# Nanobody variants against a Thiotrichales response regulator

The target is a response regulator receiver domain-containing protein from Thiotrichales.

Target sequence: MEQALIILLVEDETTYAQLLELFLLDYGHQIHKAHNLADAQQLLENKFDLLITDMNLPDGDGNQLVQLAREKWPDLAVIFMTGYMNNVKISNKIDQENKTFFFKKPFSLKQLLEGISLITQQPHCE

Starting nanobody, numbered sequentially along the chain: EVQLVESGGGLVQAGGSLRLSCVASGITERFLAFAWYRQPPGNERDWVATIFKKMDMYADSVKGRFTVSRDNAKNTLYLQMNSLEPEDTATYYCWDAFENIWGQGTLVTVSS

Folding the sequences together gives this model.
């Protein structure tokens, strides 16, 4: 069995979320979806290997979600997806948080696989 | 390197049809995930349709009117647009989701 991850995907745009879900499922992962912060918090009662979250959610900030999740699981790997968040923030976040990546939307699915491998220390392609 | 070239845009009356083509070159993988987006004048790019393997997905505004398809032998992605409305006026782009490569776009103008 390849090293499957249990991933929580939080994206308010349901069609883009479905594209990401289908892609990650094709690579052997398990995907749980939420479309807002409140639903994601309920799902985070369970442990995940990776949290992929939009930076802006209809009911809050993706940073809030990550802070809450990391109170329970400090080593949770996180990928943020951002449309217009500043580049300085992305650079600084990477330097301060070893298990946090930021991707500007739209980003390549190839880069997503590479990022997942890097922050979870798992080969995505051999 | 992947390159995408759209064609088939033009001027059409409301209620008419157009078929857009997106020819991909430099593809070393098959068409894994491709999408059509459109940018209305003075607005941001909006998602139109996605094709991933045997699944296709559509924005609510175009569902039932637009159909995405592909021809793997010709490395070509298609967007069949029927029952066109003036709000469909936009520059249409194809997008390779796997490589994050965009075409240069083809203009569609729907007159009332």
């Amino acid at each position: 069995m390849e090293q499957a991850l249990i991933i929580l995907l939080v994206e308010d745009e349901t069609t883009y979320a479905q594209l990401l879900e289908l892609f990650l499922l094709d690579y052997g992962h398990q995907i749980h979806k939420a479309h807002n912060l409140a639903d994601a918090q309920q799902l985070l009662e369970n442990k995940f290997d990776l949290l992929i979250t939009d930076m802006n959610l209809p009911d809050g900030d993706g940073n809030q979600l990550v802070q809450l999740a990391r109170e329970k699981w400090p080593d949770l790997a996180v990928i943020f997806m951002t449309g217009y968040m500043n580049n300085v923030k992305i650079s600084n976040k990477i330097d301060q948080e070893n298990k946090t990546f930021f991707f500007k939307k739209p980003f390549s699915l190839k880069q997503l696989l590479e990022g997942i491998s890097l922050i979870t220390q798992q080969p995505h392609c051999e | 390197e992947v390159q995408l070239v759209e064609s088939g845009g033009g001027l059409v009356q409301a209620g008419g049809s157009l078929r857009l083509s997106c020819v991909a070159s430099g593809i070393t993988e098959r068409f894994l995930a491709f999408a059509w987006y459109r940018q209305p004048p003075g607005n941001e790019r909006d998602w139109v349709a996605t094709i991933f393997k045997k699944m296709d997905m559509y924005a609510d505004s175009v569902k039932g009117r637009f159909t995405v398809s592909r021809d793997n032998a010709k490395n070509t992605l298609y967007l069949q647009m029927n029952s066109l409305e003036p709000e469909d006026t936009a520059t249409y782009y194809c997008w390779d989701a796997f490589e994050n490569i965009w075409g240069q776009g083809t203009l569609v103008t729907v007159s009332s």

Every structure and binding outcome here comes from computation, not from experiment.

## Lys53Leu + Phe98Glu

The binder's Lys53, in CDR2, formed a salt bridge with Asp26 on a target helix. Phe98, in CDR3, rested against target Phe23, Leu109 and Lys110, with backbone hydrogen bonds to the latter two. The predictions suggested that Lys53Leu + Phe98Glu may render the binder far less potent than the starting design.

No reliable pose emerged. Putting a carboxylate among greasy side chains was probably costly, though the leucine could also have contributed.

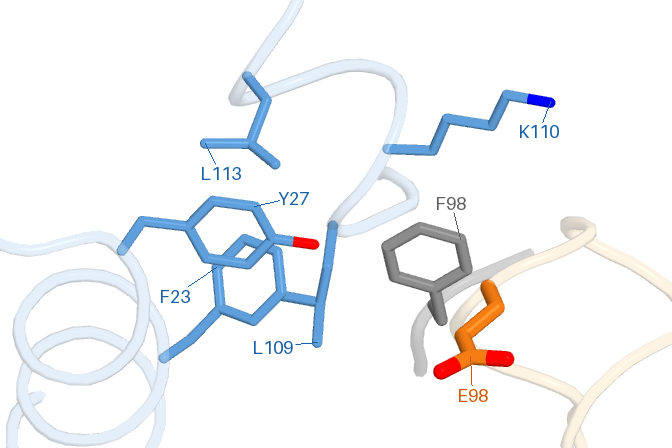
Phe98Glu near target Phe23, Leu109 and Lys110, with the old side chain gray, the new one orange and target residues blue. Only one of the repeated predictions is pictured each time, with dashes for its possible hydrogen bonds; only those that persist from model to model count as bonds in the text.

## Lys53Asn + Asn100Asp

This variant replaced Lys53, the partner of target Asp26, along with CDR3's Asn100, which hydrogen-bonded to the backbone of target Pro106 and touched Phe107 and Ser108. Compared with the starting design, it showed a predicted loss of affinity.

The binder could not be placed with confidence. Asparagine lacks lysine's charge, and aspartate lacks asparagine's hydrogen-bond donor, but whether either difference mattered was unclear.

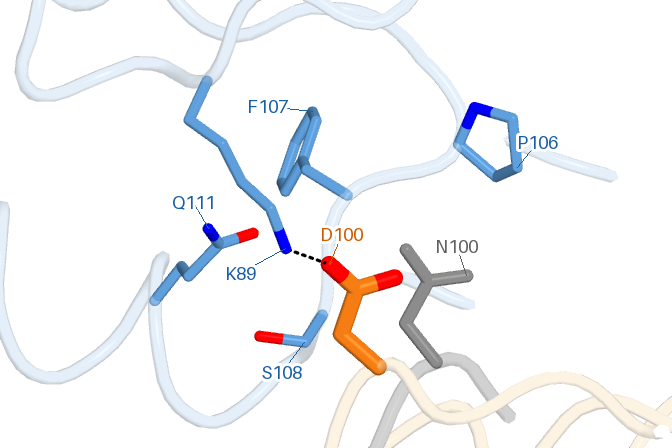
Asn100Asp beside target Pro106, Phe107 and Ser108.

## Lys53Tyr + Phe98Trp

Large aromatics replaced both the lysine facing target Asp26 and the phenylalanine lying against target Phe23, Leu109 and Lys110. The modelled interaction suffered relative to the starting design.

With the pose again uncertain, there were no contacts to explain the result, and neither change could be singled out.

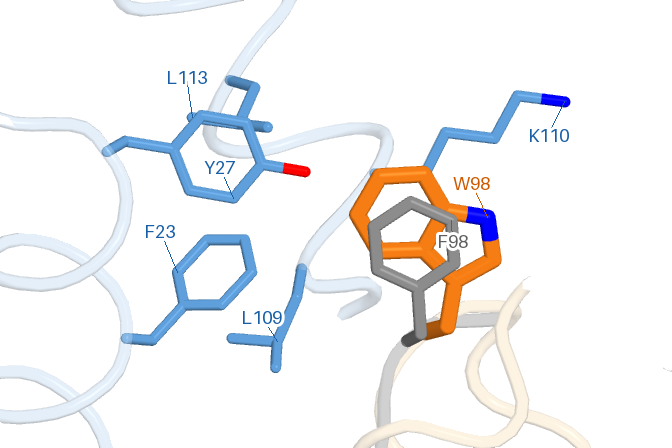
Phe98Trp with target Phe23, Tyr27, Leu109 and Leu113.

## Thr50Ser + Phe52Leu + Phe98Asp

In CDR2, Thr50 grazed target Leu19, while Phe52 lay across target Leu22, Phe23 and Asp26. Phe98 covered the neighbouring patch around target Leu109. By prediction, these changes may make the binder much less potent than the starting design.

The model offered no trustworthy arrangement. Removing both rings and adding a charge plausibly left the target's hydrophobic surface poorly covered.

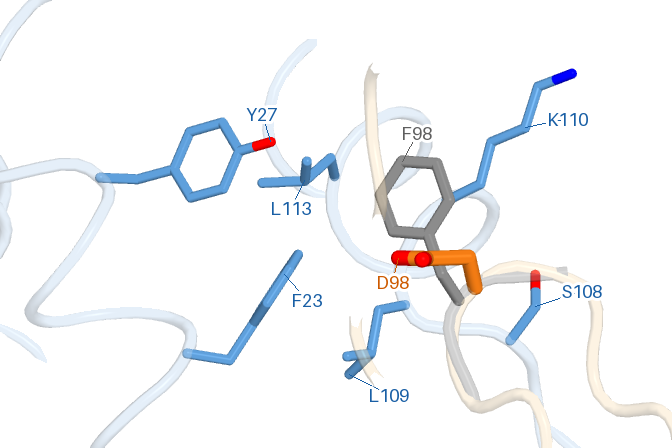
Phe98Asp near target Phe23, Leu109 and Lys110.

## Phe52Val + Phe98Asp

The same two binder rings, which met target Phe23 between them, now became valine and aspartate, with Thr50 left alone. Against the starting design, the computed affinity fell.

Once more, no dependable pose was found. Lost hydrophobic coverage was a reasonable explanation, though its division between the positions remained unknown. None of the changes so far was kept.

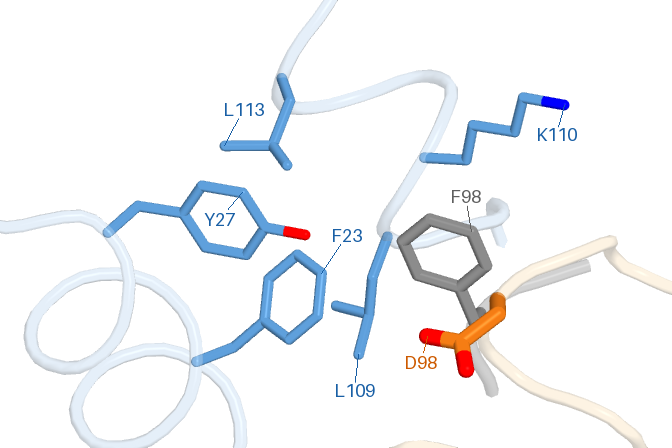
Phe98Asp among target Phe23, Tyr27, Leu109 and Leu113.

## Phe52Tyr + Asp56Leu + Met57Phe

All three positions sat in CDR2. Phe52 touched target Leu22, Phe23 and Asp26, Met57 touched target Gln18, Leu19 and Leu22, and Asp56 had no consistent partner. The predicted interaction benefited, and this variant replaced the starting design as the current lead.

Tyr52 kept the old contacts, reached target Leu19 and hydrogen-bonded to Asp26. Phe57 extended along the helix to target Thr15, while Leu56 stayed out of contact. Elsewhere, the binder's Tyr37 met target Pro106, and its Asn100 lost the hydrogen bond there. Broader aromatic coverage and the new hydroxyl probably helped, although no change was tested alone.

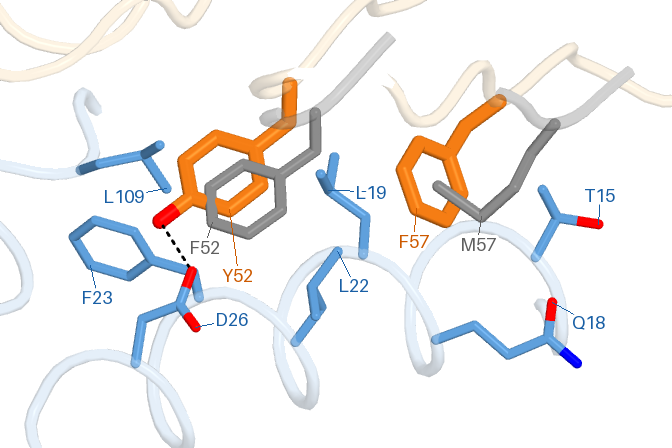
Phe52Tyr and Met57Phe along target Thr15, Gln18, Leu19, Leu22, Phe23 and Asp26.

## Phe57Val

In the current lead, Phe57 spanned target Thr15, Gln18, Leu19 and Leu22. The model indicated that Phe57Val may render the binder less potent.

Valine reached only Thr15, and contacts loosened elsewhere, including that of binder Tyr37 with target Pro106. Being hydrophobic was apparently not enough: the side chain also needed the reach to cover the helix's leucines.

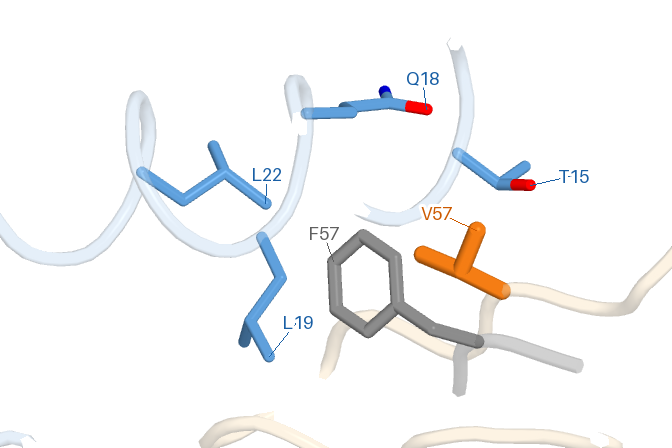
Phe57Val facing target Thr15, Gln18, Leu19 and Leu22.

## Phe98Ala

Phe98 now nestled against target Phe23, Leu109, Lys110 and Leu113, where two helices came together. In comparison to the current lead, the binder carrying Phe98Ala showed a predicted loss of affinity.

Alanine only brushed target Ser108 and Lys110, and the binder's Glu99 lost a salt bridge to Lys110. This single change suggested that the patch needed a substantial nonpolar side chain.

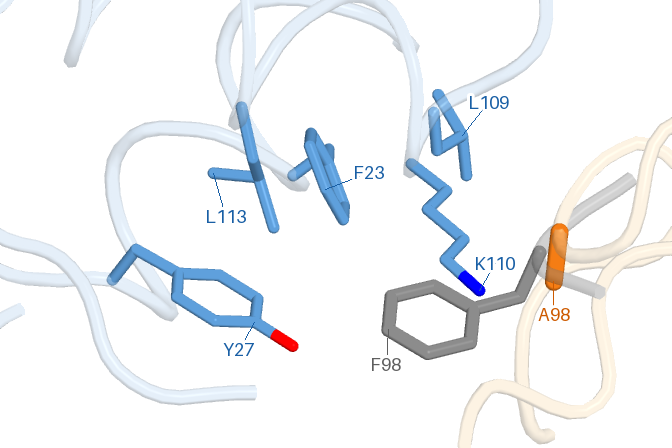
Phe98Ala near target Phe23, Leu109, Lys110 and Leu113.

## Lys53Gly + Phe57Thr

This variant removed the side chain paired with target Asp26 and shrank the one covering target Thr15, Gln18, Leu19 and Leu22. The computed interaction suffered relative to the current lead.

Gly53 made no lasting contact, Thr57 merely skimmed target Gln18, and the binder shifted position. Given the valine result, uncovering the helix at position 57 was a likely contributor, though the glycine's share was unknown.

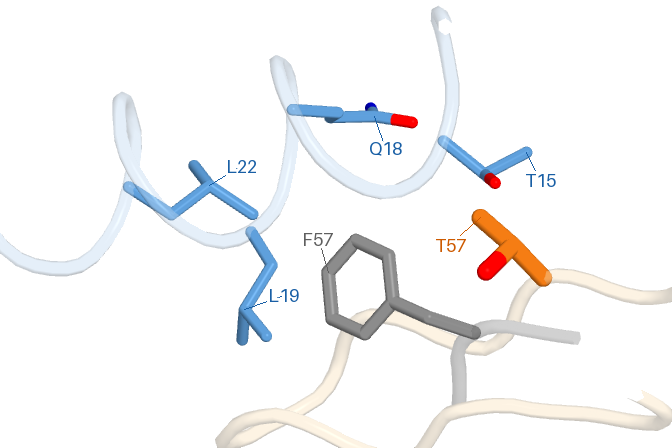
Phe57Thr opposite target Gln18, Leu19 and Leu22.

## Ala97Val + Phe98Leu

In CDR3, Ala97 made a backbone hydrogen bond with target Leu109, beside Phe98 and its contacts with target Phe23, Leu109, Lys110 and Leu113. The prediction was that these changes may leave the binder about as potent as the current lead, which stayed in place.

Leu98 touched only Leu109, but Val97 preserved the backbone bond and picked up Phe23. The extra bulk at one position may have made up for the loss next door.

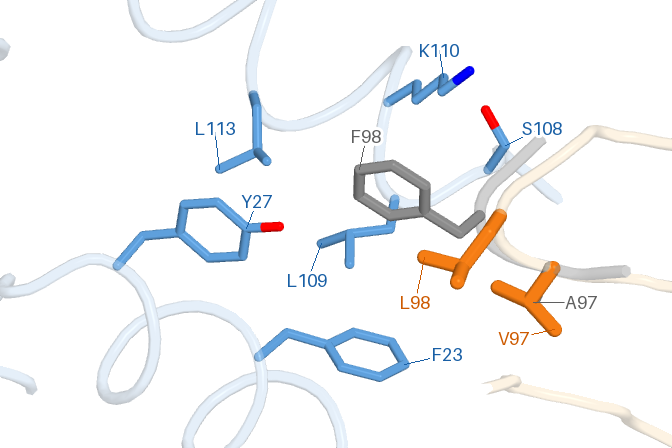
Ala97Val and Phe98Leu near target Phe23, Leu109 and Leu113.

## Phe98Trp + Asn100Asp

Phe98 occupied the patch formed by target Phe23, Leu109, Lys110 and Leu113, while Asn100 by now touched only target Ser108. Compared with the current lead, this variant showed a predicted gain in affinity, and it became the new lead.

Trp98 retained those contacts and added target Tyr27. Asp100 stayed on Ser108, and the binder's Glu99 lost its salt bridge to target Lys110. The larger ring probably filled the patch better, but its effect was not isolated. Both changes had appeared earlier in poorer variants, each paired with a Lys53 replacement on the starting design, so context seemed to matter.

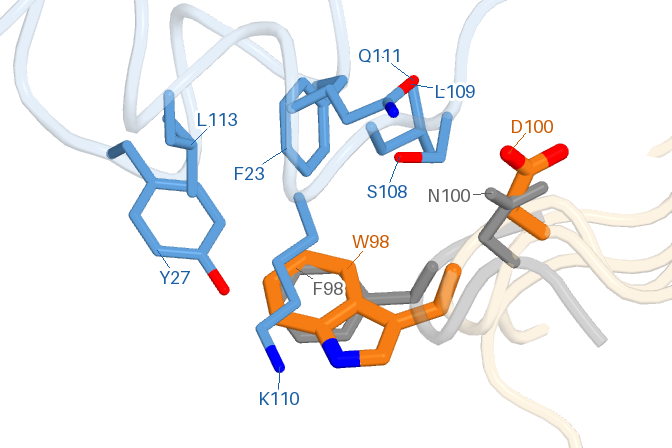
Phe98Trp and Asn100Asp with target Phe23, Tyr27, Ser108, Leu109, Lys110 and Leu113.

## Phe57Thr + Trp95Phe + Asp100Ser

Phe57 covered target Gln18, Leu19 and Leu22. In CDR3, Trp95 lay along the target loop of Pro106, Phe107 and Ser108, and Asp100 also touched Ser108. The modelled interaction suffered badly against the current lead.

Thr57 made only a glancing contact with target Thr15, Phe95 kept just Pro106, and Ser100 remained on Ser108. Thinning the packing on both the helix and the loop probably explained the size of the drop.

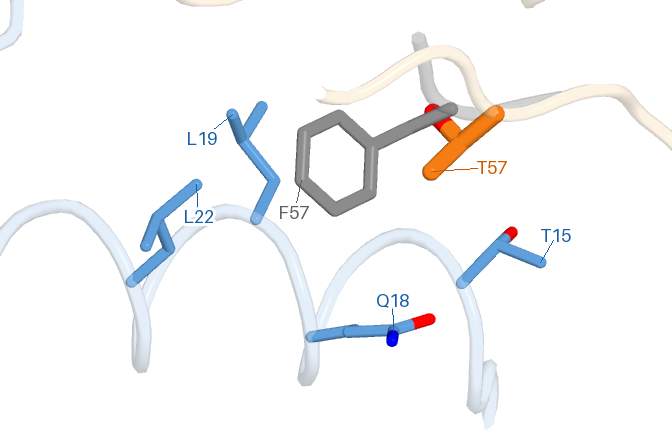
Phe57Thr beside target Thr15, Gln18, Leu19 and Leu22.

## Tyr58Lys

Tyr58, in CDR2, hydrogen-bonded to target Thr15 through its backbone. According to the model, Tyr58Lys may render the binder more potent, and it was carried forward as the current lead.

The backbone bond persisted, and a salt bridge appeared elsewhere, between binder Glu44 and target Lys104. The lysine itself gained no partner, so the local contacts did not explain the improvement.

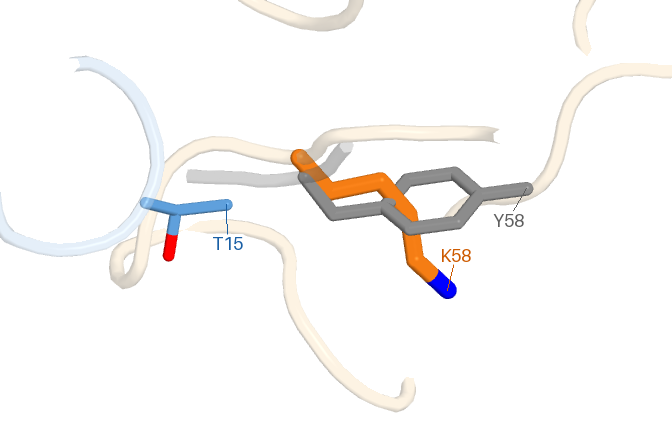
Tyr58Lys next to target Thr15.

## Arg30Asn + Ala33His + Glu99Asp

In CDR1, Arg30 had no steady target contact and Ala33 just brushed target Leu109. CDR3's Glu99 was also unengaged by this stage. In comparison to the current lead, the variant showed essentially no change in predicted affinity and was not kept.

His33 likewise only brushed Leu109, and the other two stayed clear, although binder Asp100 slipped off target Ser108. These positions seemed too peripheral to matter much.

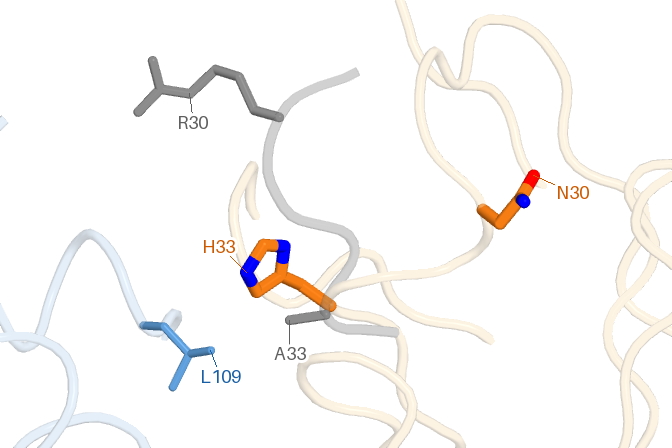
Arg30Asn and Ala33His, shown with target Leu109.

## Phe34Met

Phe34, in CDR1, had no regular contact with the target. The computed interaction was largely unaffected by Phe34Met, and the current lead stood.

Methionine did not engage the target either. The salt bridge from binder Glu44 to target Lys104 disappeared at no evident cost, suggesting that it contributed little.

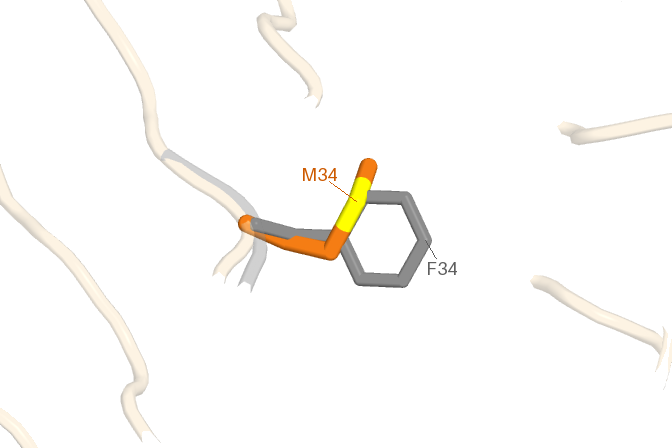
Phe34Met, with no target residue close enough to be drawn.

## Lys53Asn + Lys54Glu + Met55Asn

In CDR2, Lys53 paired with target Asp26, Lys54 had no stable partner, and Met55 leaned on target Leu22. The predictions suggested that these changes may leave the binder about as potent as the current lead, and they were not adopted.

Asn53 hardly reached Asp26, Glu54 stayed unengaged, and Asn55 still touched Leu22. The salt bridge therefore looked dispensable here, perhaps because Tyr52 offered Asp26 another partner.

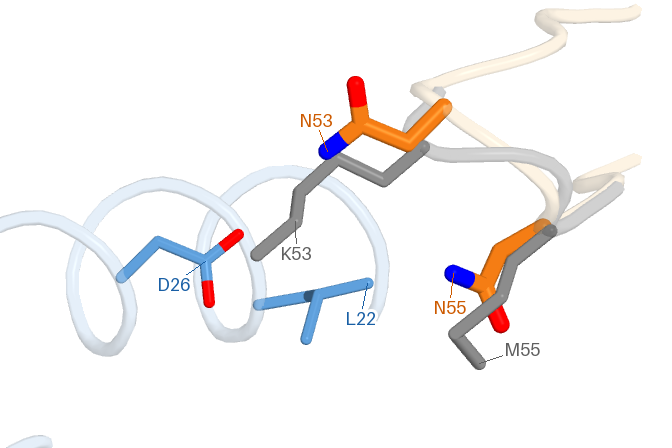
Lys53Asn and Met55Asn near target Leu22 and Asp26.

## The best design and what the target wants

The best design carried Phe52Tyr + Asp56Leu + Met57Phe + Tyr58Lys + Phe98Trp + Asn100Asp. Its predicted binding was far better than the starting design's, with a confidently modelled interface.

Final sequence: EVQLVESGGGLVQAGGSLRLSCVASGITERFLAFAWYRQPPGNERDWVATIYKKMLFKADSVKGRFTVSRDNAKNTLYLQMNSLEPEDTATYYCWDAWEDIWGQGTLVTVSS

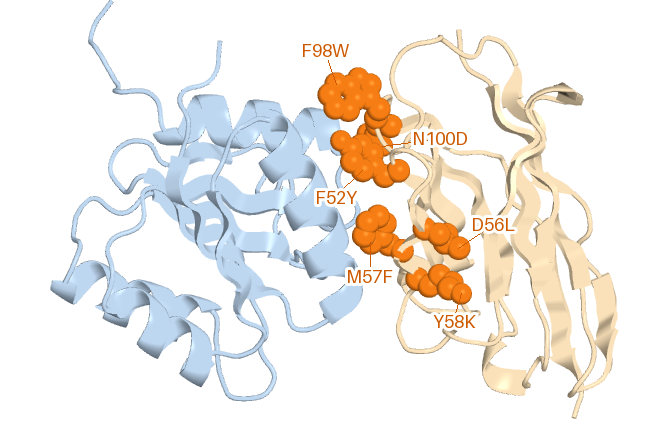
The whole final complex, with the target pale blue, the binder pale orange and side chains that differ from the start as orange spheres.

The predictions favored broad aromatic coverage of the target's hydrophobic face. Over target Leu19, Leu22 and Phe23, that meant phenylalanine at binder position 57 and tyrosine at 52, whose hydroxyl could also satisfy target Asp26. The patch of target Phe23, Tyr27, Leu109 and Leu113 called for nonpolar bulk at position 98. The best design used tryptophan, though leucine with a neighbouring Val97 had matched phenylalanine.

Binder Trp95, supported by framework Tyr37 and Trp102, covered the target loop around Pro106, while the binder's backbone at 58 and 97 bonded to target Thr15 and Leu109. Lysine was preferred to tyrosine at 58 for unclear reasons. Individual salt bridges seemed secondary, and the tested changes in CDR1 and at 53 to 55 were tolerated in the improved background.

The predictions argued against valine or threonine at 57, against alanine or acidic residues at 98, and against shrinking several interface rings at once.